# Mutating a minibinder against an Amycolatopsis NUDIX hydrolase

The binder covers a largely hydrophobic surface of a NUDIX hydrolase from Amycolatopsis, where strands and helices meet and charged side chains lie close by. The structures and binding effects described here are computed rather than measured, so experiments could give different results.

Target sequence: MNAMKTTAAATSSAMETGTGEPVHHATNAVVLAPSARREMCVLLVERDQAPHAGQWGLPGGVCQPGESPAEVAVRRAREKTGIDLTGAELVHASSRDEGRDTAGRYVTVSYAVLLPQPVPVQVGDMVRQARWWPVAEALREQLAFDHERIIRDALAVTDRSIG

Starting binder sequence: MLAFDNFDDLFVMLMKKMYEYFLKHYEKFGLKDPKDVPDDELSEYLYSEENVDKFQAFFKSFRKEKRR

Co-folded model of the target and the binder:
């Protein structure tokens, strides 16, 4: 006579465990600057962690609950490279909702940041190197994830904002 | 004859637009008339300790003006 309780408990347990894949919110900063060598440059990091360990890519990271993507972009860029983007204008470059990684679905917002010149950077959290790259070289490199596409989006939005 | 890539064109356009804005607005940021600074000294002038904060304020204003 407890079949109804057993069925209700089983139904309740299945509903409590959830069934959807986790959705992660992430962000990247595409930091651009004209150099004294008359080239547009982009700030890249050599990744220290899987996936794509040893590849170059944009500084960024996963958003924690309650964090805005713009705040995370500024914070992670500083933690990974030492760059201080306080007061810099972040311009939305792209949003992507793709399952890029085996770890689940990622919703990624990327920002363009234009500086008047490259500033010194340093090796920080979870990276092997941090370096300003001429954009032409960066776009010929096999970058992590879809970061080539994100750089192209940031260049396009920056071009529109100037002209 | 070689064509520039889009990013080379972006650099040239940025420099041109920034200089045009600078010609109109240098005075309100407390900077010299750029026509009074030799071209090969302008970068050193703007990034000097004396002027870098003024130039950063100028650049922020330039970016805000161009955002649409």
């Amino acid at each position: 006579m407890n079949a109804m309780k057993t069925t209700a408990a089983a139904t309740s347990s299945a509903m409590e465990t959830g069934t959807g894949e986790p959705v992660h919110h992430a962000t990247n900063a595409v930091v651009l600057a004209p150099s004294a060598r008359r080239e547009m440059c982009v700030l890249l990091v050599e990744r220290d962690q899987a996936p794509h360990a040893g590849q170059w890519g944009l500084p960024g990271g996963v958003c924690q609950p309650g964090e805005s993507p713009a705040e995370v972009a500024v914070r992670r860029a500083r933690e990974k490279t030492g760059i201080d983007l306080t007061g810099a204008e972040l311009v939305h470059a792209s949003s992507r909702d793709e399952g890029r990684d085996t770890a689940g679905r990622y919703v990624t917002v990327s920002y363009a940041v234009l500086l008047p010149q490259p500033v010194p950077v340093q090796v920080g959290d979870m990276v092997r190197q941090a370096r300003w790259w001429p954009v032409a070289e960066a776009l010929r490199e096999q970058l992590a994830f879809d970061h080539e596409r994100i750089i192209r989006d940031a260049l396009a939005v920056t071009d529109r904002s100037i002209g | 004859m070689l064509a520039f890539d889009n990013f080379d064109d972006l650099f040239v356009m940025l420099m041109k637009k920034m200089y045009e804005y600078f010609l109109k607005h240098y005075e309100k940021f407390g900077l010299k008339d750029p026509k009074d600074v030799p071209d090969d000294e302008l970068s050193e002038y703007l990034y000097s300790e004396e002027n870098v904060d003024k130039f950063q304020a100028f650049f922020k204003s330039f970016r805000k003006e161009k955002r649409r």

The 68-residue binder has three helices. At the start, helix 1 lies across target Pro34, Met40, Leu155 and Ile162, helix 2 reaches target Pro116 and Gln117, and helix 3 covers target Leu114 to Pro116.

## Trial 1: Phe7Gly

Phe7Gly is predicted to boost binding. The helix 1 phenylalanine rests against target Val135, Ala136, Leu139 and Leu155, whereas glycine only grazes the surface. Binder Asn6 now reaches target Ala136, and binder Leu10 reaches target Leu155 and Ile162, suggesting that the ring holds its neighbors away. This variant becomes the working design.

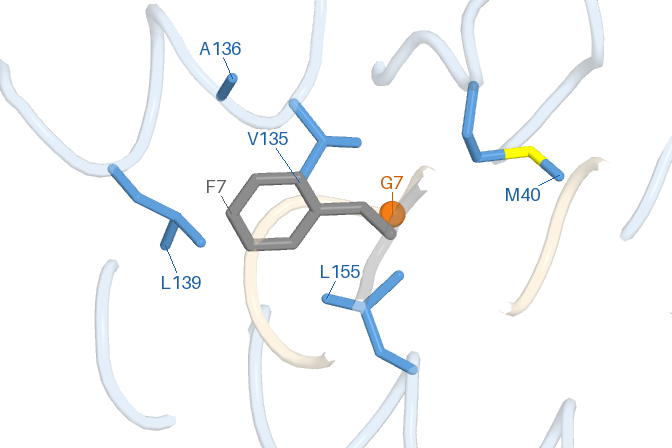
Phe7Gly, with the old side chain in gray, the new residue in orange, and target Met40, Val135, Ala136, Leu139 and Leu155 in blue. Only one of the repeated predictions is pictured each time, with dashes for its possible hydrogen bonds; the text follows the consensus of the predictions, so the two can differ.

## Trial 2: Phe4Val + Tyr47Gln + Lys66Met

Phe4Val + Tyr47Gln + Lys66Met is computed to be strongly unfavorable. In the working design, Phe4 has no stable contact, Tyr47 lies against target Pro116 and Gln117, and Lys66 brushes target Ser161 and Ile162. The variant cannot be placed reliably. Losing the Tyr47 ring may contribute, but the mutations cannot be separated.

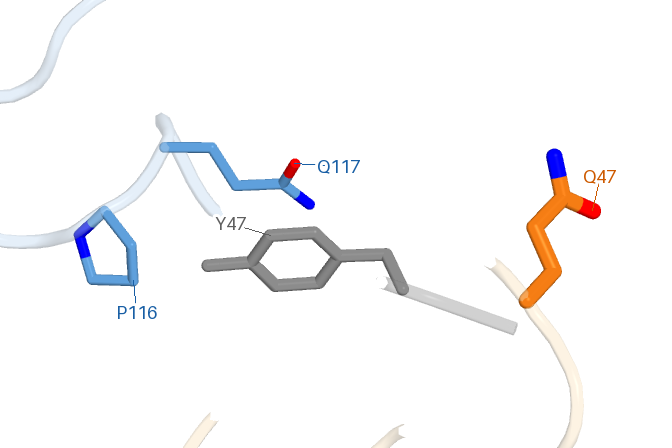
Tyr47Gln near target Pro116 and Gln117, with the variant overlaid on the earlier pose.

## Trial 3: Asp5Leu + Phe59Ile

Asp5Leu + Phe59Ile is predicted to diminish binding sharply. Asp5, in the binder's opening loop, only skims the target, while Phe59 in helix 3 covers target Leu114, Leu115 and Pro116. No dependable bound arrangement emerges, and replacing the well-seated ring is the likelier cause.

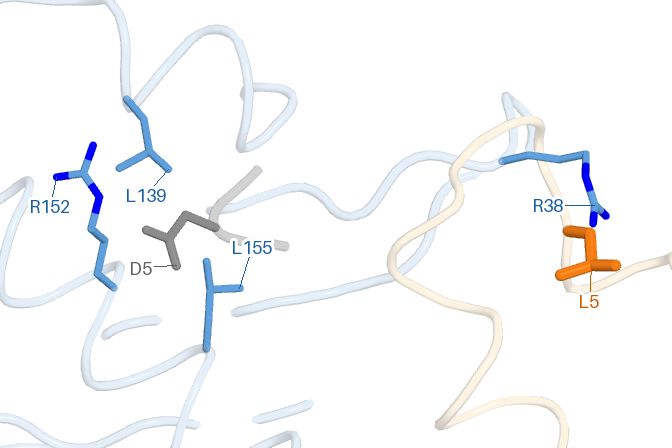
Asp5Leu, overlaid on the earlier pose, near target Leu139, Arg152 and Leu155.

## Trial 4: Tyr47Phe

Tyr47Phe is computed to be about neutral. With or without its hydroxyl, this helix 2 ring sits against target Pro116 and Gln117, so the hydroxyl appears to add little in this setting. The working design keeps tyrosine.

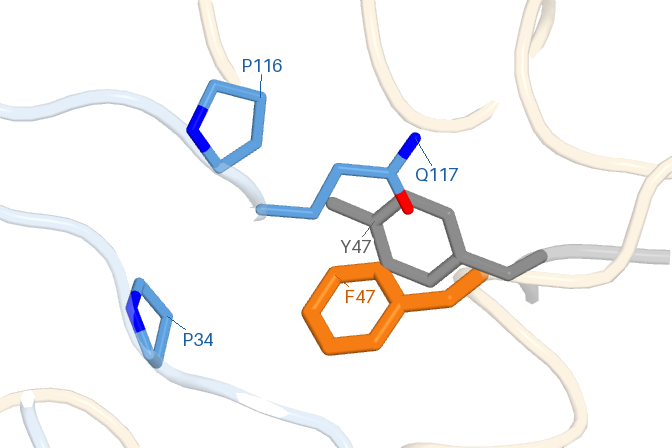
Tyr47Phe near target Pro34, Pro116 and Gln117, with the old binder overlaid on the new pose.

## Trial 5: Phe59Met

On its own, Phe59Met is predicted to diminish binding greatly, and the binder's placement becomes uncertain. Methionine is hydrophobic too, but its flexible chain probably cannot replace the broad, rigid face that phenylalanine presents to target Leu114, Leu115 and Pro116.

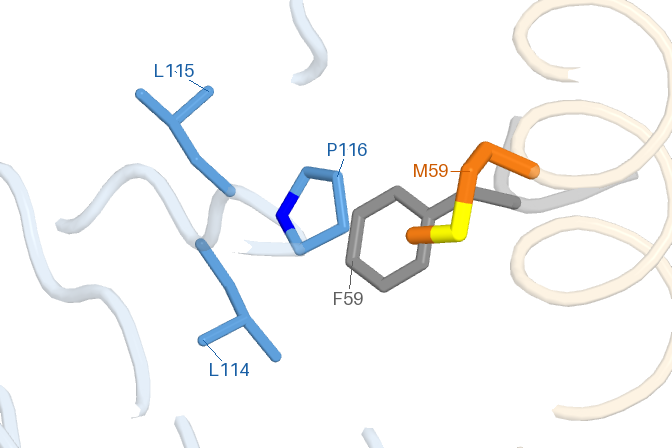
Phe59Met beside target Leu114, Leu115 and Pro116.

## Trial 6: Tyr47Asn + Arg63His

The pair Tyr47Asn + Arg63His is computed to be highly unfavorable and yields no trustworthy pose. It removes both the ring beside target Pro116 and an arginine that leans on target Leu114 and hydrogen-bonds to target Ser161. Either shorter replacement might fail to reach its partners.

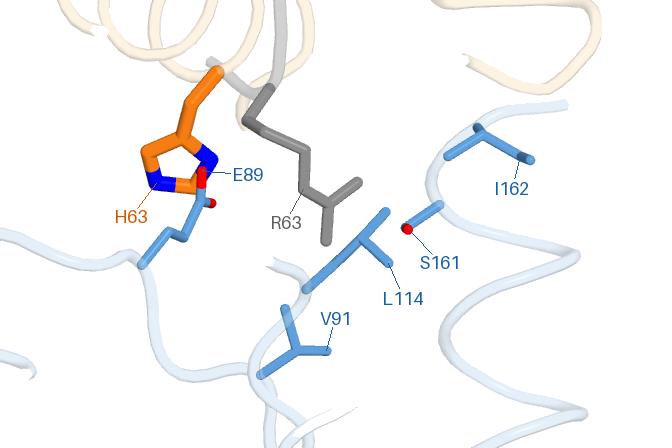
Arg63His, overlaid on the earlier pose, near target Glu89, Leu114 and Ser161.

## Trial 7: Met15Ala

Met15Ala is predicted to diminish binding substantially. Methionine extends from helix 1 to target Pro34, whereas alanine makes no lasting contact. The truncation likely leaves a gap over the proline, which new contacts from binder Phe4 and Lys17 do not offset.

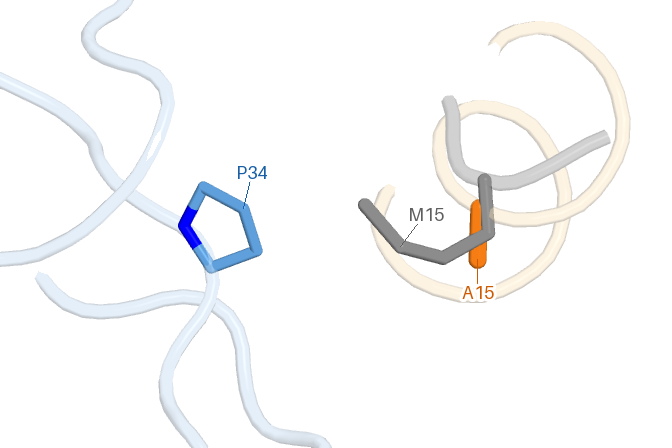
Met15Ala beside target Pro34.

## Trial 8: Met13Arg + Glu44Asp

Met13Arg + Glu44Asp is computed to be favorable. Binder position 13 trades a nonpolar contact with target Ile162 for a salt bridge to target Asp159, while neither acid at binder position 44 engages the target steadily. The new charge pair is a plausible explanation, though it is not isolated. Both mutations enter the working design.

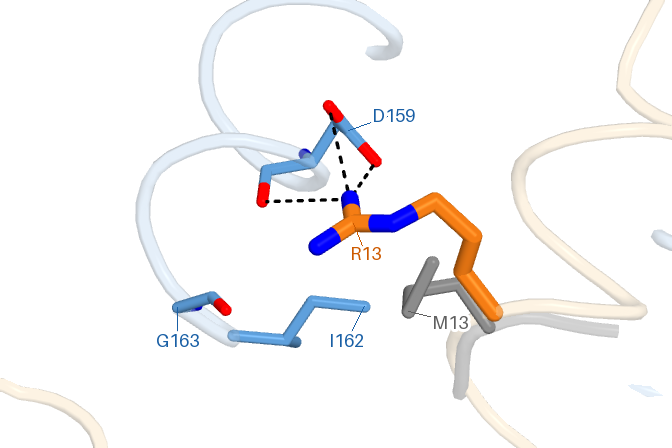
Met13Arg near target Asp159, Ile162 and Gly163.

## Trial 9: Phe4Leu + Leu42Phe

Predicted binding is essentially unchanged by Phe4Leu + Leu42Phe. Neither position holds a contact with the target before or after. A salt bridge appears between binder Arg63 and target Glu89 without evident benefit, and the pair is not adopted.

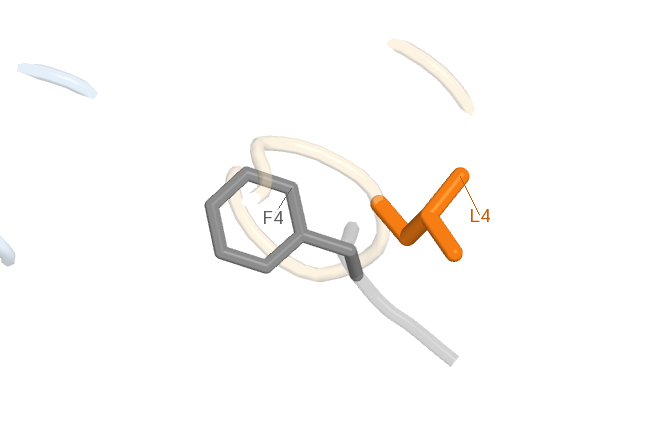
Phe4Leu, with no target residue near enough to draw.

## Trial 10: Phe4Leu + Val52Gln + Phe55Tyr

Together, Phe4Leu + Val52Gln + Phe55Tyr are predicted to boost binding. Tyr55 in helix 3 keeps its ring on target Pro116 and adds a hydrogen bond to that residue's backbone. Leu4 stays unengaged, and Gln52, like valine, only brushes target Gln117.

Elsewhere, the backbone of binder Asp5 hydrogen-bonds to target Arg152, and binder Tyr47 to the backbone of target Pro34. The new hydroxyl may drive the gain, but its share is unresolved. All three mutations are carried forward.

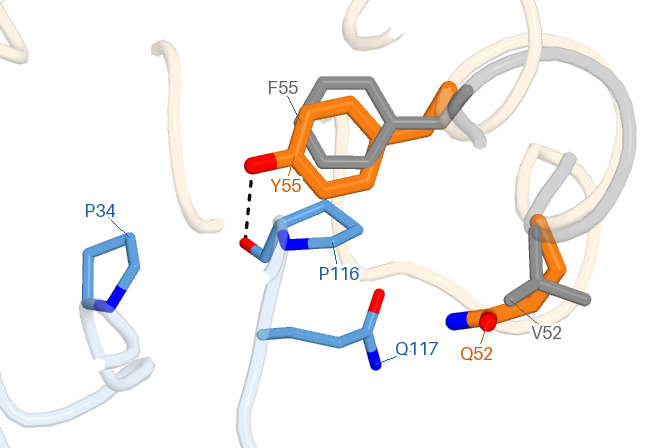
Phe55Tyr and Val52Gln near target Pro34, Pro116 and Gln117.

## Trial 11: Leu10Glu

Leu10Glu is computed to be very unfavorable. Leucine nestles among target Met40, Leu155, Thr158 and Asp159. Glutamate instead meets target Leu155, Ala156 and Asp159 as the binder shifts, losing its links to target Ala136 and Arg152. Placing a negative charge in a mostly nonpolar site beside an aspartate is probably costly.

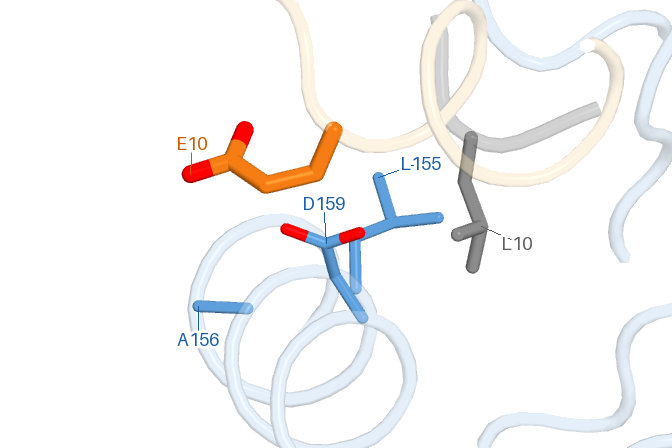
Leu10Glu near target Leu155, Ala156 and Asp159, with the old binder overlaid on the new pose.

## Trial 12: Arg13Asn

Arg13Asn has little predicted effect on binding. Asparagine replaces the salt bridge to target Asp159 with a hydrogen bond and also touches target Ile162, suggesting that a neutral polar side chain can serve here. Arginine is retained.

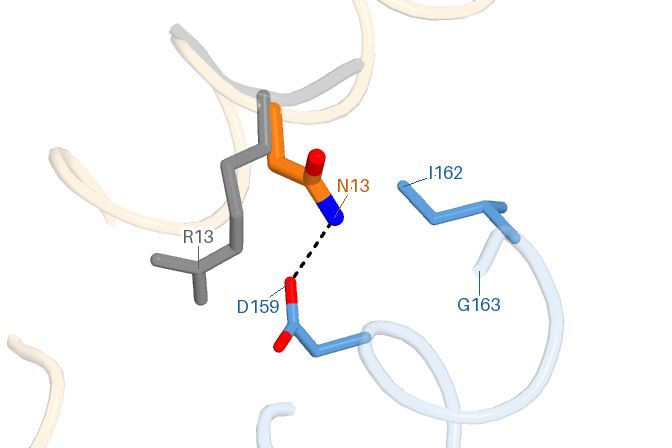
Arg13Asn near target Asp159, Ile162 and Gly163.

## Trial 13: Leu2Phe

Leu2Phe is computed to be roughly neutral and is not kept. Neither side chain, near the binder's N terminus, settles against the target, so the larger ring presumably has nothing to cover.

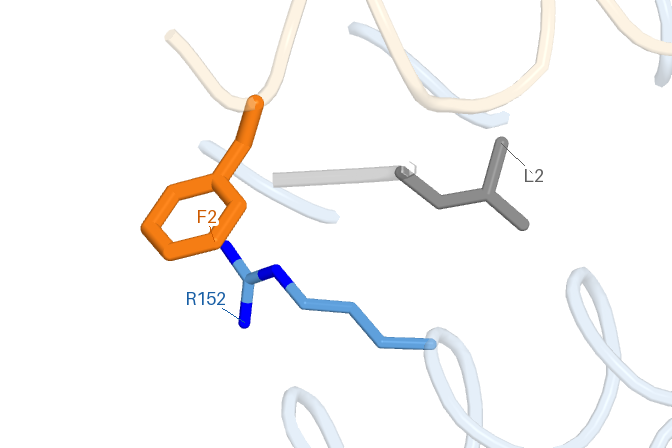
Leu2Phe near target Arg152, with the old binder overlaid on the new pose.

## Trial 14: Arg67His

Arg67His leaves predicted binding about the same. At the end of helix 3, histidine gives up the salt bridge to target Glu89 and rests against target Gly163. That bridge appears dispensable, although the working design keeps arginine.

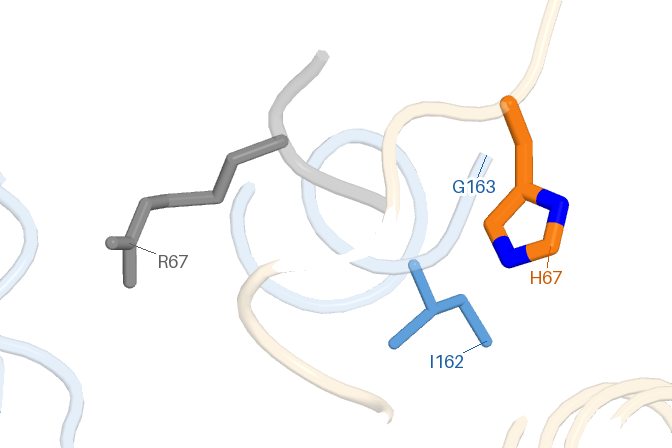
Arg67His near target Ile162 and Gly163.

## Trial 15: Asp44Tyr + Tyr47Leu

Asp44Tyr + Tyr47Leu is computed to make little difference. Binder position 44 loses a glancing contact with target Ala36. Leu47 forfeits hydrogen bonds to the backbone of target Pro34 and Pro116 but still covers target Ser35, Ala36 and Gln117, hinting that nonpolar contact suffices here. Neither mutation is kept.

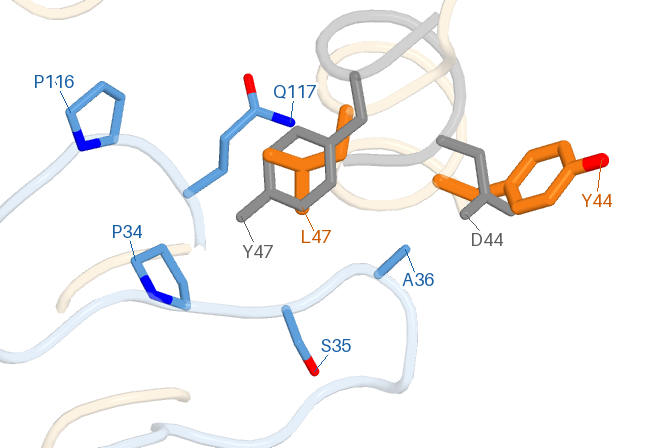
Tyr47Leu and Asp44Tyr near target Pro34, Ser35, Ala36, Pro116 and Gln117.

## Trial 16: Gly7Phe + Gln52Val

Gly7Phe + Gln52Val, which restores two starting residues, is predicted to diminish binding markedly. The ring returns to target Val135, Leu139 and Leu155, while binder Asp5 and Asn6 lose their hydrogen bonds to target Arg152 and Ala136. Binder position 52 remains marginal. This fits the crowding inferred in trial 1, though valine may contribute.

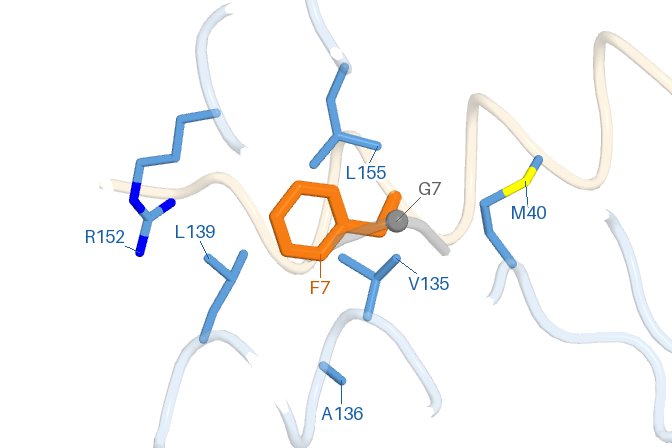
Gly7Phe near target Val135, Ala136, Leu139, Arg152 and Leu155.

## Trial 17: Tyr47Phe

In the current working design, Tyr47Phe is predicted to boost binding, and it is adopted. The ring stays on target Pro34, Ser35 and Ala36 but loses its hydrogen bonds to the target backbone and its contact with target Gln117.

The same mutation is neutral in trial 4. With binder Tyr55 now bonding to target Pro116, a second hydroxyl may not repay the cost of leaving water, although the contacts alone do not explain the gain.

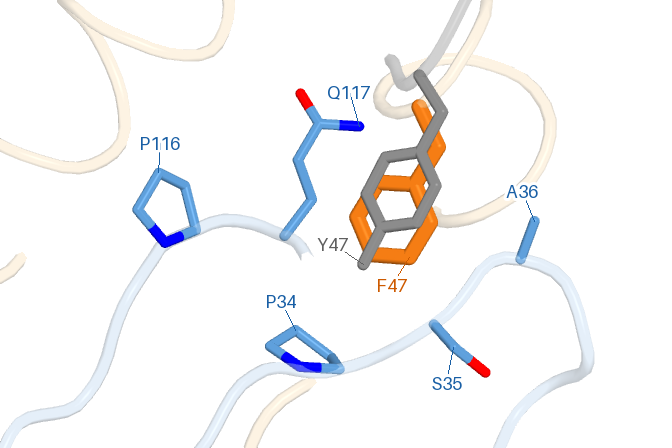
Tyr47Phe near target Pro34, Ser35, Ala36, Pro116 and Gln117.

## Trial 18: Asp5Ser

Asp5Ser is computed to be about neutral and is set aside. Aspartate skims target Leu139 and Arg152, while serine hydrogen-bonds to that arginine through its backbone. Such a bond need not depend on the side chain, which may explain the tolerance.

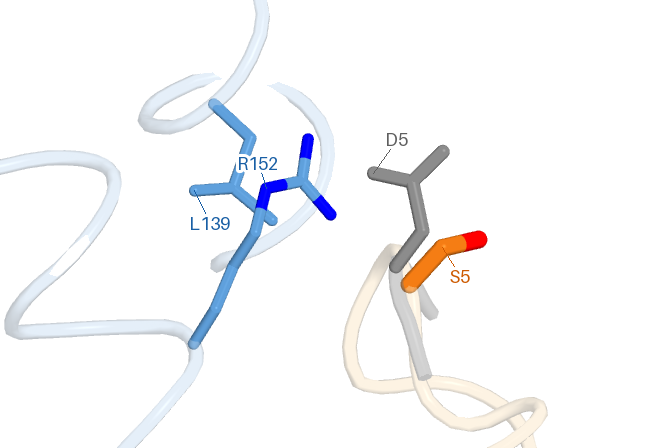
Asp5Ser near target Leu139 and Arg152.

## Trial 19: Met15Tyr + Tyr55Val

Met15Tyr + Tyr55Val is computed to be strongly unfavorable. Tyr15 leaves target Pro34 and only grazes target Arg38, while Val55 loses the hydrogen bond and most of the contact with target Pro116. Binder Asp40 and Asp44 also release target Arg38. A poorer fit at either proline could be responsible.

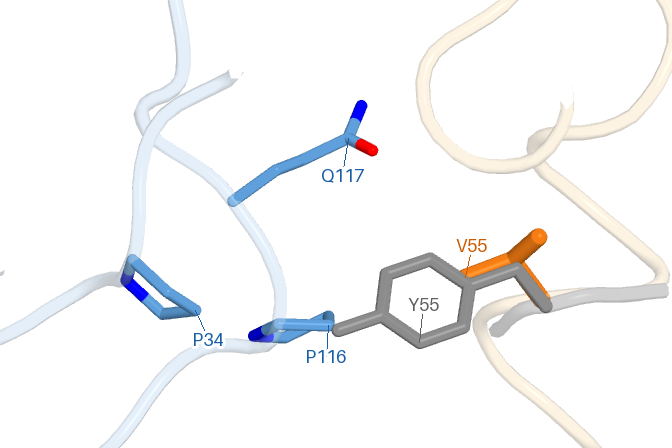
Tyr55Val near target Pro34, Pro116 and Gln117.

## The final design

The best design is that of trial 17, carrying Phe4Leu + Phe7Gly + Met13Arg + Glu44Asp + Tyr47Phe + Val52Gln + Phe55Tyr. Together these are predicted to boost binding greatly over the start, and the interface is modelled with confidence.

Final binder sequence: MLALDNGDDLFVRLMKKMYEYFLKHYEKFGLKDPKDVPDDELSDYLFSEENQDKYQAFFKSFRKEKRR

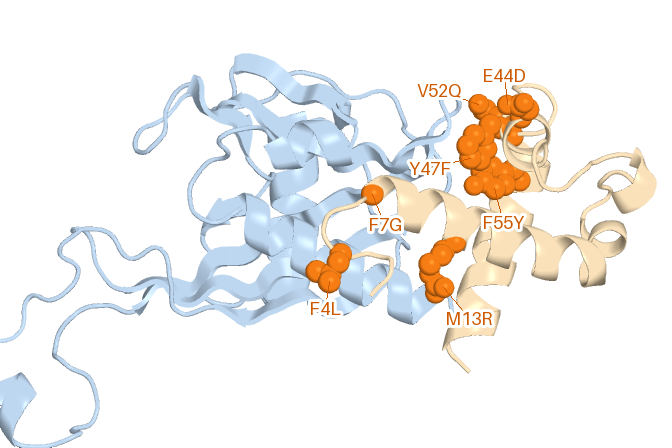
The final complex, with the target in pale blue, the binder in pale orange, and side chains that differ from the start as orange spheres.

## What this target wants from a binder

The predictions favor closely fitted hydrophobic side chains: binder Leu10 against target Met40 and Leu155, binder Met15 and Phe47 on target Pro34, and binder Phe59 across target Leu114 to Pro116. Binder Phe11 and Leu14 share this core but are untested.

Around the core, the favored designs place a hydrogen-bond donor at binder position 13 for target Asp159, and a tyrosine at binder position 55 for target Pro116, though both arrive alongside other mutations. Glycine is preferred to phenylalanine at binder position 7, while positions 2, 5 and 67 tolerate the single changes tried.

The predictions argue against bulk at binder position 7, a negative charge at 10, truncation at 15 and loss of the aromatic ring at 59.